Scientist: The target is an ATP-binding domain-containing protein from Bacillales, possibly a single domain of it: MRYEFEEIKKMIYGFLKSEFHSLGIICKTQVQAREVNQTIKNLSKDVYLLSFDSEEYHEGIIITSTHMAKGLEFDQVIVPFVDEPTYHTELDKSLLYIACTRAMHKFDLLYSGDRTLLLRSE

The starting binder is this nanobody: EVQLQASGGGLVQPGGSLRLSCAASGITRIIDLMSWYRQAPGKQREVVATINKYLMSLYQDSVEGRFTISRDMAKNTVYLQMNSLKPEDTAVYFCNAEVVKGDYQEYWGQGTQVTVSS

Here is the predicted structure of the unmutated complex.
Amino acid sequence: MRYEFEEIKKMIYGFLKSEFHSLGIICKTQVQAREVNQTIKNLSKDVYLLSFDSEEYHEGIIITSTHMAKGLEFDQVIVPFVDEPTYHTELDKSLLYIACTRAMHKFDLLYSGDRTLLLRSE
Amino acid sequence: EVQLQASGGGLVQPGGSLRLSCAASGITRIIDLMSWYRQAPGKQREVVATINKYLMSLYQDSVEGRFTISRDMAKNTVYLQMNSLKPEDTAVYFCNAEVVKGDYQEYWGQGTQVTVSS
């Protein structure tokens, strides 16, 4: 958990250096998305949690879940918690695919501990 | 000739405020990223806050909620509003500008001393 947050900070810095306008941090669940938001929301005023209860669309750094991210597009996507406890079923493989396809230009998969076996065919 | 001119440092009591500014001249390309760094005696230089050309920002954990970085694109100037200053904020503060698109270029200003002491 803590190592992924340090990697997320590094990737936000890289995003800020790029030509990109939108970054999506797409978690498997809204619970995980809220946890990421609580950890990083104070690092930047441009971080927004997108949930079912959100009033407005915001540009910048959007934290959300795969369900909420369907139909959205981002210049860059980060998928955290790509580990065996989180992603291990065939349904989870589909969720990873959906999350990654939200990226127009760049995506990154982050994990700590045991990487998901769903990525073994690399 | 490229110059980054930092100003606004000084001596202030704990709990006080200072506003740093850094104007960049001689850079004709769009500056992608402007940052404030600081270096305390005997310590390595560290990034404090960063702001890009779209005015999105990122802060070091120890200053979040107390410092605000902002940027005037027309003047090529970056500011650091420092509130609720602590003795631990005592350092020489340096501004930095990065031009990333095309050939990478990085520019540093001369430092400005910030001293927080009773």

Where do they meet?

Colleague: The structures here are modeled, and every verdict on binding is a prediction drawn from them, not a measurement. Numbering is sequential along each chain, with no antibody scheme.

The site combines a helix bearing target I12, Y13, L16 and K17, the following loop from S18 to H21, and a stretch from N42 to D46. The binder's CDR2 reaches all three, while L33 in CDR1 and E98 in CDR3 meet the helix. Each round is compared with the best design so far, the reference.

Scientist: What do the substitutions K53R and Y54R do?

Colleague: Predicted affinity is about the same, so the starting design stays the reference. Binder K53 has a salt bridge to target E19, whereas R53 finds no lasting partner despite its similar charge. R54 keeps the tyrosine's contacts with target H21 and the E19 backbone, but trades the hydrogen bond to the E19 side chain for packing.

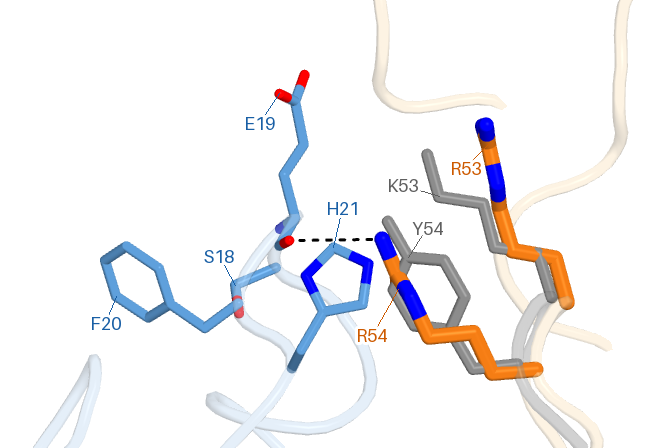
K53R and Y54R near target S18 to H21, with old side chains gray, new ones orange and target residues blue. Each close-up shows one of several predicted models, with close polar atoms joined by dashes; the discussion ignores those that don't recur across predictions.

Scientist: And L33Y with Y59R?

Colleague: That is expected to be a much weaker binder. In the reference, L33 rests against target Y13, L16 and K17, and Y59 bonds backbone to backbone with target L43. The variant cannot be placed reliably, so neither substitution can be singled out.

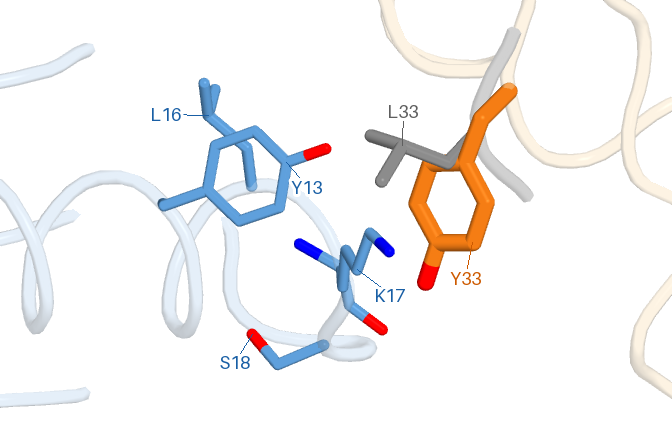
L33Y beside target Y13, L16 and K17.

Scientist: What about L33F with Y54W?

Colleague: Predicted affinity is far lower, and no dependable binding geometry emerges. Phenylalanine may crowd the target helix where leucine fits, and tryptophan may disturb the tyrosine's hydrogen bonds to target E19, but both are inferences.

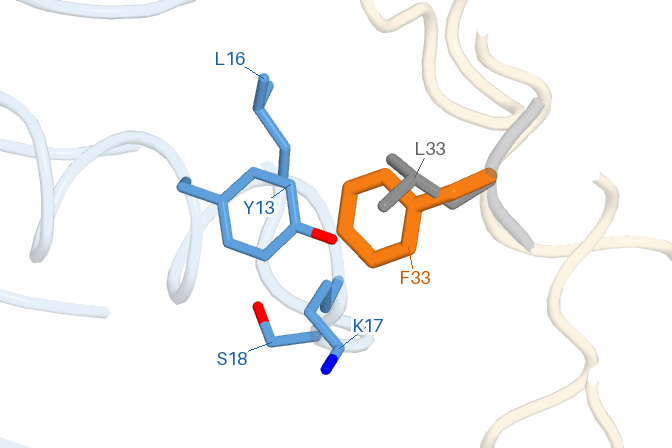
L33F overlaid on the reference pose, near target Y13, L16 and K17.

Scientist: How does D32L fare alone?

Colleague: It is predicted to be very damaging. Binder D32 lies near target E19, so removing its negative charge might seem helpful, yet the leucine variant has no clear placement. The contacts don't explain this; perhaps aspartate supports the shape of CDR1.

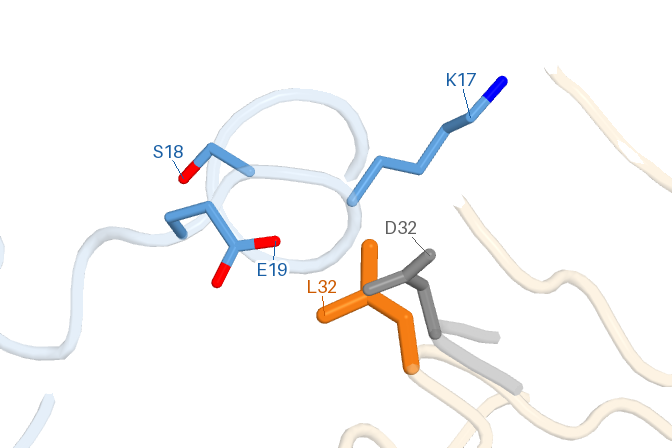
D32L near target K17, S18 and E19.

Scientist: Suppose the round combines T50G and K53F?

Colleague: The pair underperforms in silico. Glycine removes the side chain lying against target Y13, and phenylalanine cannot form a salt bridge with target E19. Either loss could matter, though the variant's pose is uncertain.

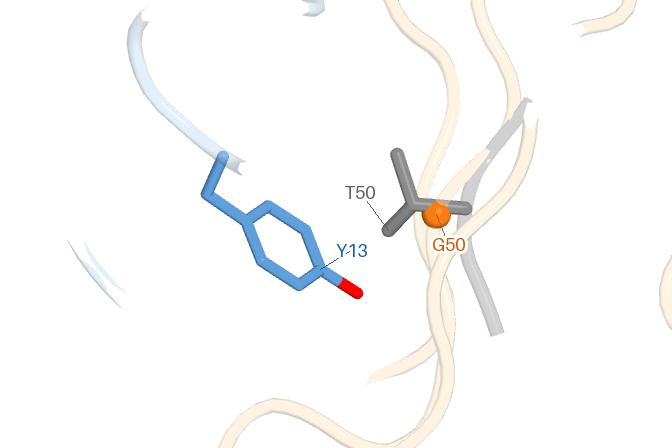
T50G beside target Y13.

Scientist: What happens with Y54R and S57T?

Colleague: Predicted affinity is higher, and this becomes the reference. Where Y54 bonds to target E19, R54 bonds to the backbone of target S18 and F20, still touching H21. Arginine's long reach and hydrogen-bond donors suit exposed loop carbonyls.

T57 keeps serine's backbone bonds to target S44 and D46 and adds a bond to the K45 backbone. The backbone of binder L55 also gains a bond to target K45. The credit belongs to the pair, since neither substitution is isolated.

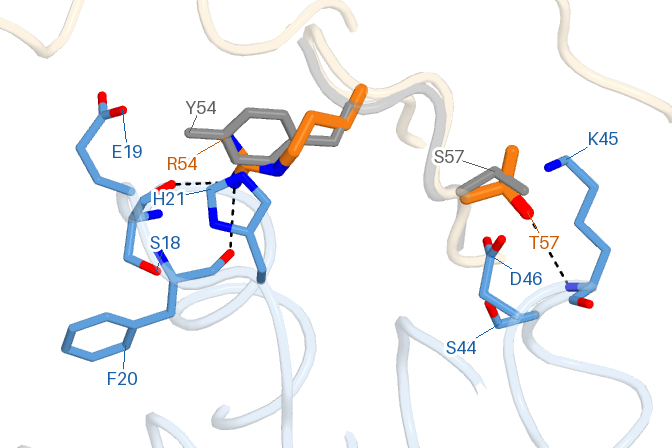
Y54R and S57T with target S18 to H21 and S44 to D46.

Scientist: From there, what about L55I and T57Y?

Colleague: The predicted effect is strongly negative. Binder L55 and T57 hydrogen-bond along target S44 to D46, and the variant has no trustworthy pose. A bulky ring at 57 might hinder that close approach, though isoleucine could contribute too.

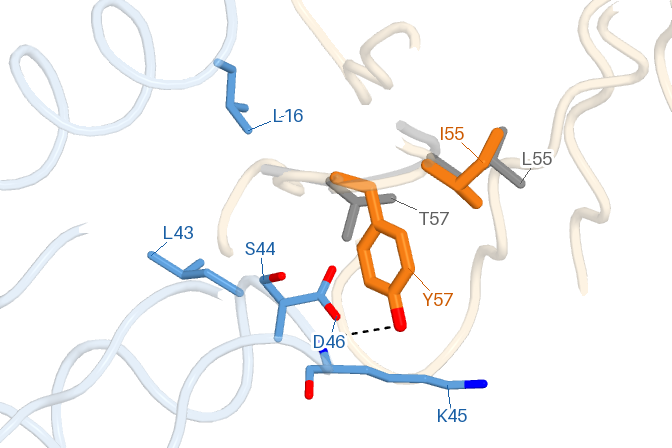
L55I and T57Y near target L16 and L43 to D46.

Scientist: And D32I together with Y59I?

Colleague: They underperform badly in silico. I32 removes the like-charge pairing with target E19 but only grazes that residue, L16 and K17. I59 retains the backbone bond to target L43. These contacts leave so large a drop unexplained.

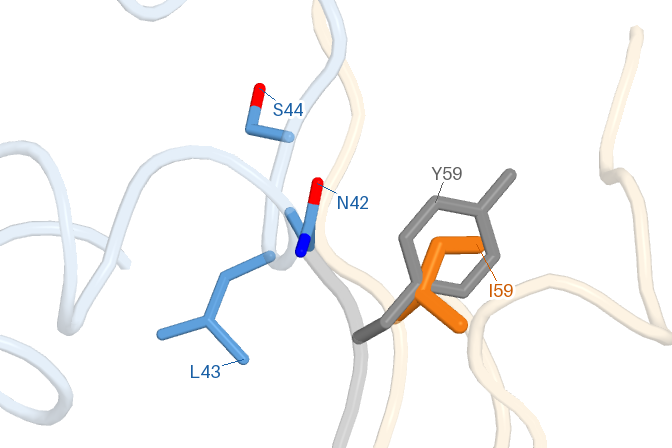
Y59I beside target N42, L43 and S44.

Scientist: How about L55S and Y59Q?

Colleague: This pair is predicted to be advantageous, and both are carried forward. S55 keeps the backbone bond to target K45, which needs no leucine side chain. Q59 preserves the backbone bond to target L43, now nestles against that residue, and adds a hydrogen bond to the target N42 backbone. A flexible amide plausibly suits this helix end, although serine may share the credit.

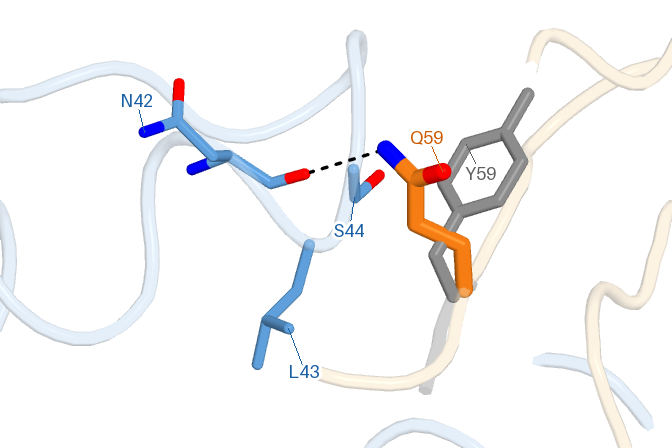
Y59Q beside target N42, L43 and S44.

Scientist: What do T57V and V100M give?

Colleague: A much weaker binder is expected. V57 keeps the backbone bonds and leans on target S44 and K45, while M100 in CDR3 lies against target K17, which V100 only brushes. The added contact doesn't account for the result. Losing threonine's hydroxyl beside a polar loop is one possible cost.

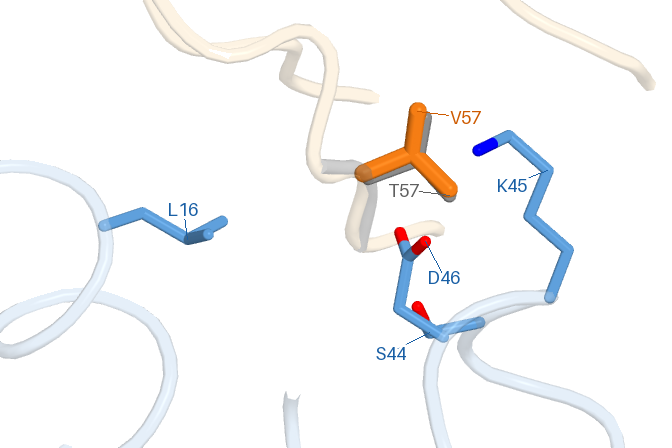
T57V near target S44, K45 and D46.

Scientist: And K53H by itself?

Colleague: Predicted affinity is lower. The salt bridge to target E19 disappears, and the shorter, mostly neutral histidine holds no stable contact. Binder K101 picks up a salt bridge with that glutamate, apparently without making up the loss.

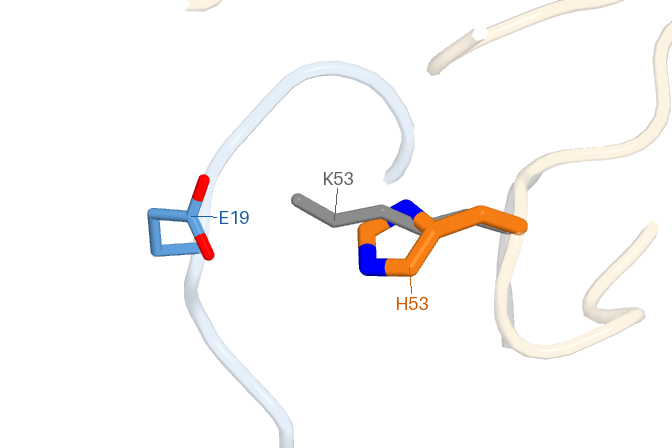
K53H near target E19.

Scientist: What does T57W do?

Colleague: It is predicted to be severely damaging. Tryptophan spreads over target L43, S44 and K45 and keeps the backbone bond to S44, but loses the one to D46. Binder S55 also loses its bond to target K45. The ring seems to gain surface at the expense of backbone alignment.

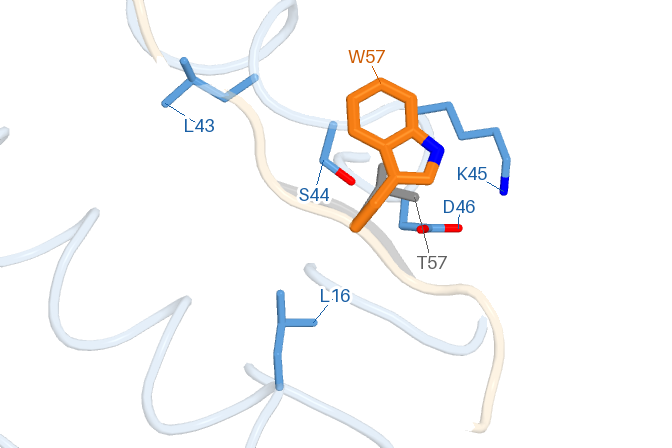
T57W with target L16 and L43 to D46.

Scientist: What about L58R with Q59W?

Colleague: Predicted affinity falls sharply, and the variant's position is unresolved. Binder L58 sits among target I12, Y13 and L43, a hydrophobic patch where burying a charge would probably be costly. Tryptophan also removes the glutamine that bonds to target N42, so the blame may be shared.

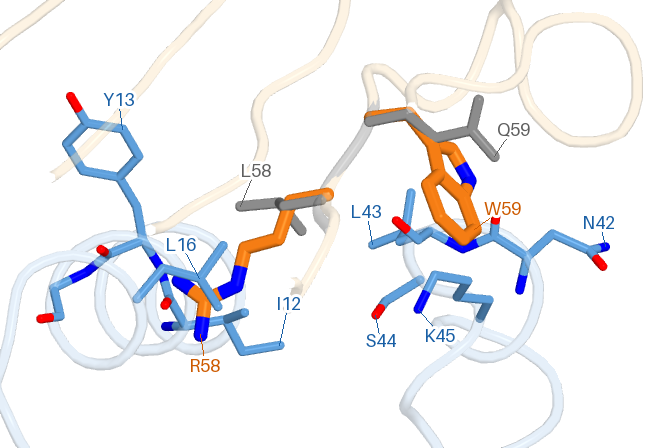
L58R and Q59W overlaid on the reference pose, near target I12, Y13, N42 and L43.

Scientist: How does T50H fare?

Colleague: It outperforms the reference in silico and takes its place. Both side chains touch target Y13, and binder L33 loses its contact with target L16, so there is no new partner to explain the gain. Histidine's ring may simply fit the tyrosine better. Here the predicted benefit can be assigned to a single substitution.

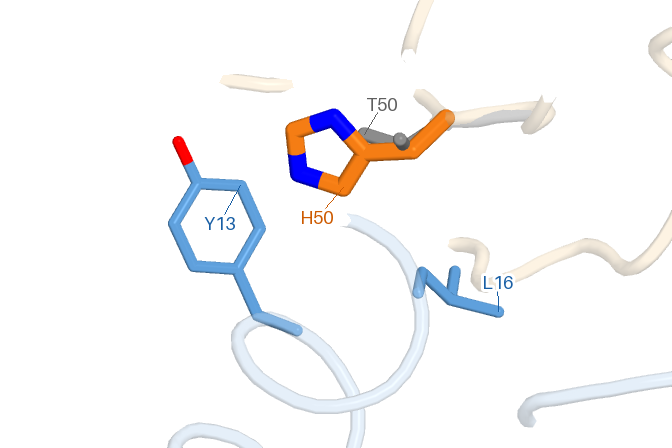
T50H beside target Y13 and L16.

Scientist: And N52L with S55R?

Colleague: The predicted effect is heavily negative, with no reliable pose. Binder N52 hydrogen-bonds to the backbone of target L16, which a leucine side chain cannot do. Arginine at 55 would bring positive charge near target K45, serine's backbone partner. Either might be responsible.

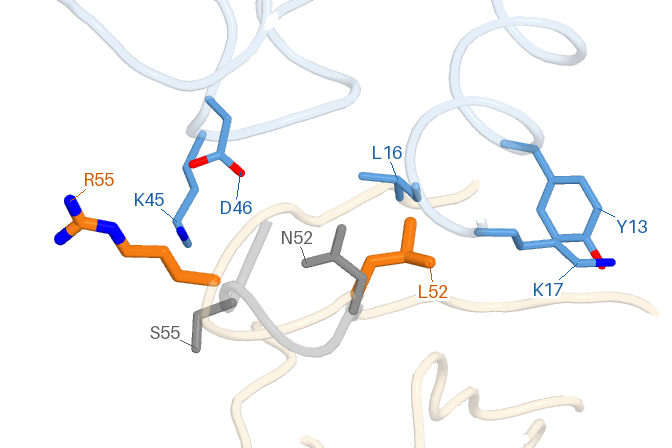
N52L and S55R overlaid on the reference pose, near target L16, K45 and D46.

Scientist: What comes of L33Y and R54E?

Colleague: Predicted affinity is much lower, and the arrangement is again uncertain. Glutamate cannot donate arginine's bonds to the target S18 and F20 backbone, and target E19 might repel it. Binder L33, against target Y13 and K17, may also lack room for a ring, though its aromatic replacements all come with another substitution.

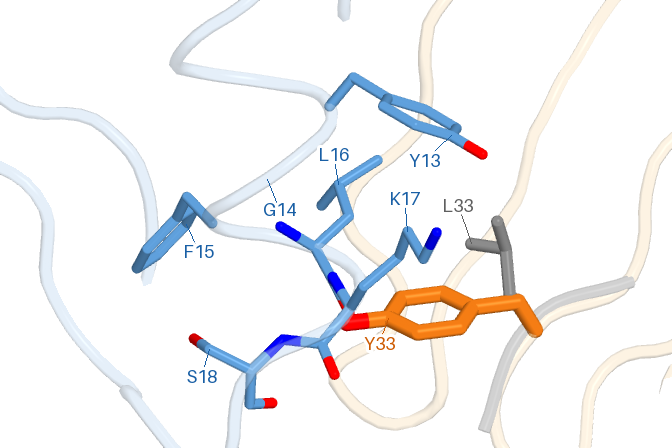
L33Y overlaid on the reference pose, with target Y13 to S18.

Scientist: What about D32F?

Colleague: It is expected to be a weaker binder. The like charge near target E19 goes, but phenylalanine hardly reaches that residue. Binder T57 gains contact with target K45, while binder V100 loses contact with target K17. Position 32 seems to offer a hydrophobic side chain little to rest against.

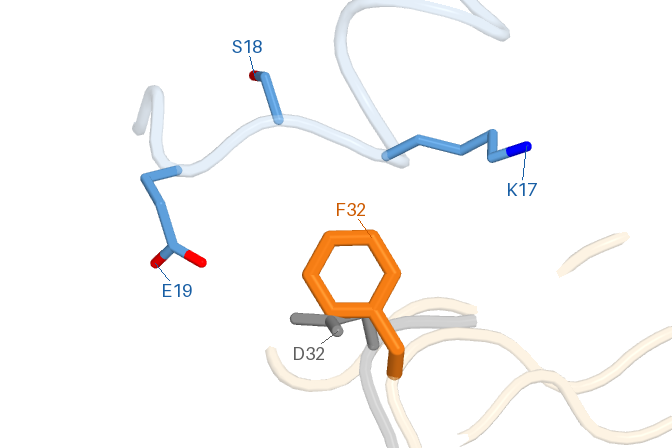
D32F near target K17, S18 and E19.

Scientist: And T57E?

Colleague: The predicted effect is negative. E57 keeps the backbone bonds and touches target K45, but puts negative charge near target D46. Binder Q59 loses its bond to target N42 and its packing against L43, and binder D61 leaves target F5. Repulsion may shift this edge of the interface.

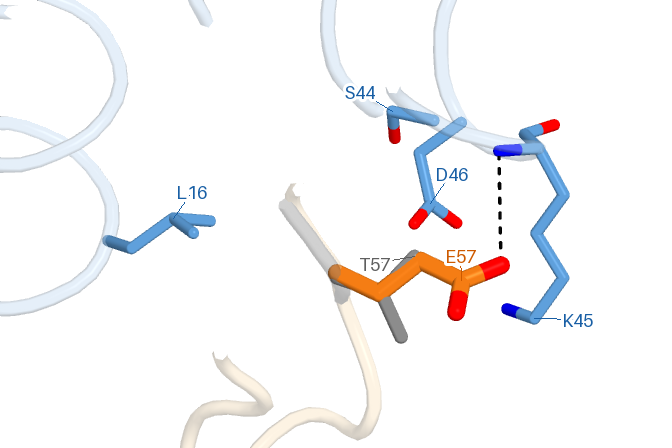
T57E near target S44, K45 and D46.

Scientist: Which design comes out best overall?

Colleague: The one carrying T50H, Y54R, L55S, S57T and Y59Q, all in CDR2. Its modeled interface is confident, and its predicted affinity is far higher than the starting design's: EVQLQASGGGLVQPGGSLRLSCAASGITRIIDLMSWYRQAPGKQREVVAHINKRSMTLQQDSVEGRFTISRDMAKNTVYLQMNSLKPEDTAVYFCNAEVVKGDYQEYWGQGTQVTVSS

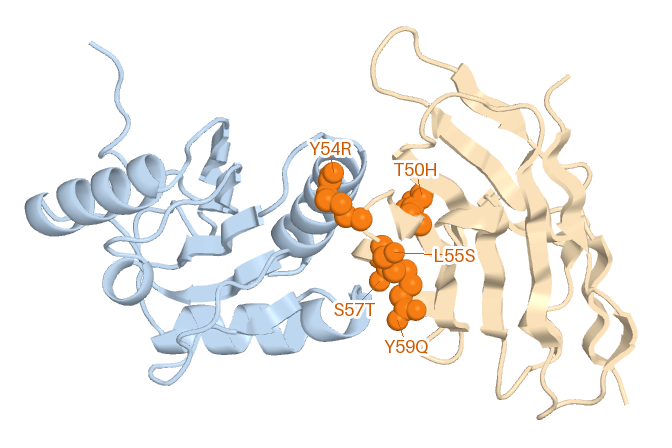
The final complex, with the target pale blue, the binder pale orange and the substituted side chains as orange spheres.

Scientist: So what does this target want from a binder?

Colleague: The predictions favor a CDR2 that combines hydrophobic packing with hydrogen bonds to the target's backbone. Around target Y13, they favor leucines at binder 33 and 58 and histidine at 50. Toward target L16 to H21, the preferred set is an amide at binder 52, lysine at 53 for target E19, and arginine at 54. Along target N42 to D46, it is small polar residues at binder 55 and 57 with glutamine at 59, though these arrive in paired substitutions. Binder M56 against target F15, and salt bridges from binder D61 and E98 to target K9 and K17, persist but are never varied.

The predictions disfavor hydrophobic residues at binder 32, histidine at 53, and bulk or negative charge at 57. Paired substitutions also cast doubt on aromatics at 33, leucine at 52, an acid at 54, valine at 57 and charge at 58. Extra packing alone is a poor guide here, and the favored designs keep the backbone hydrogen bonds along target L43 to D46 intact.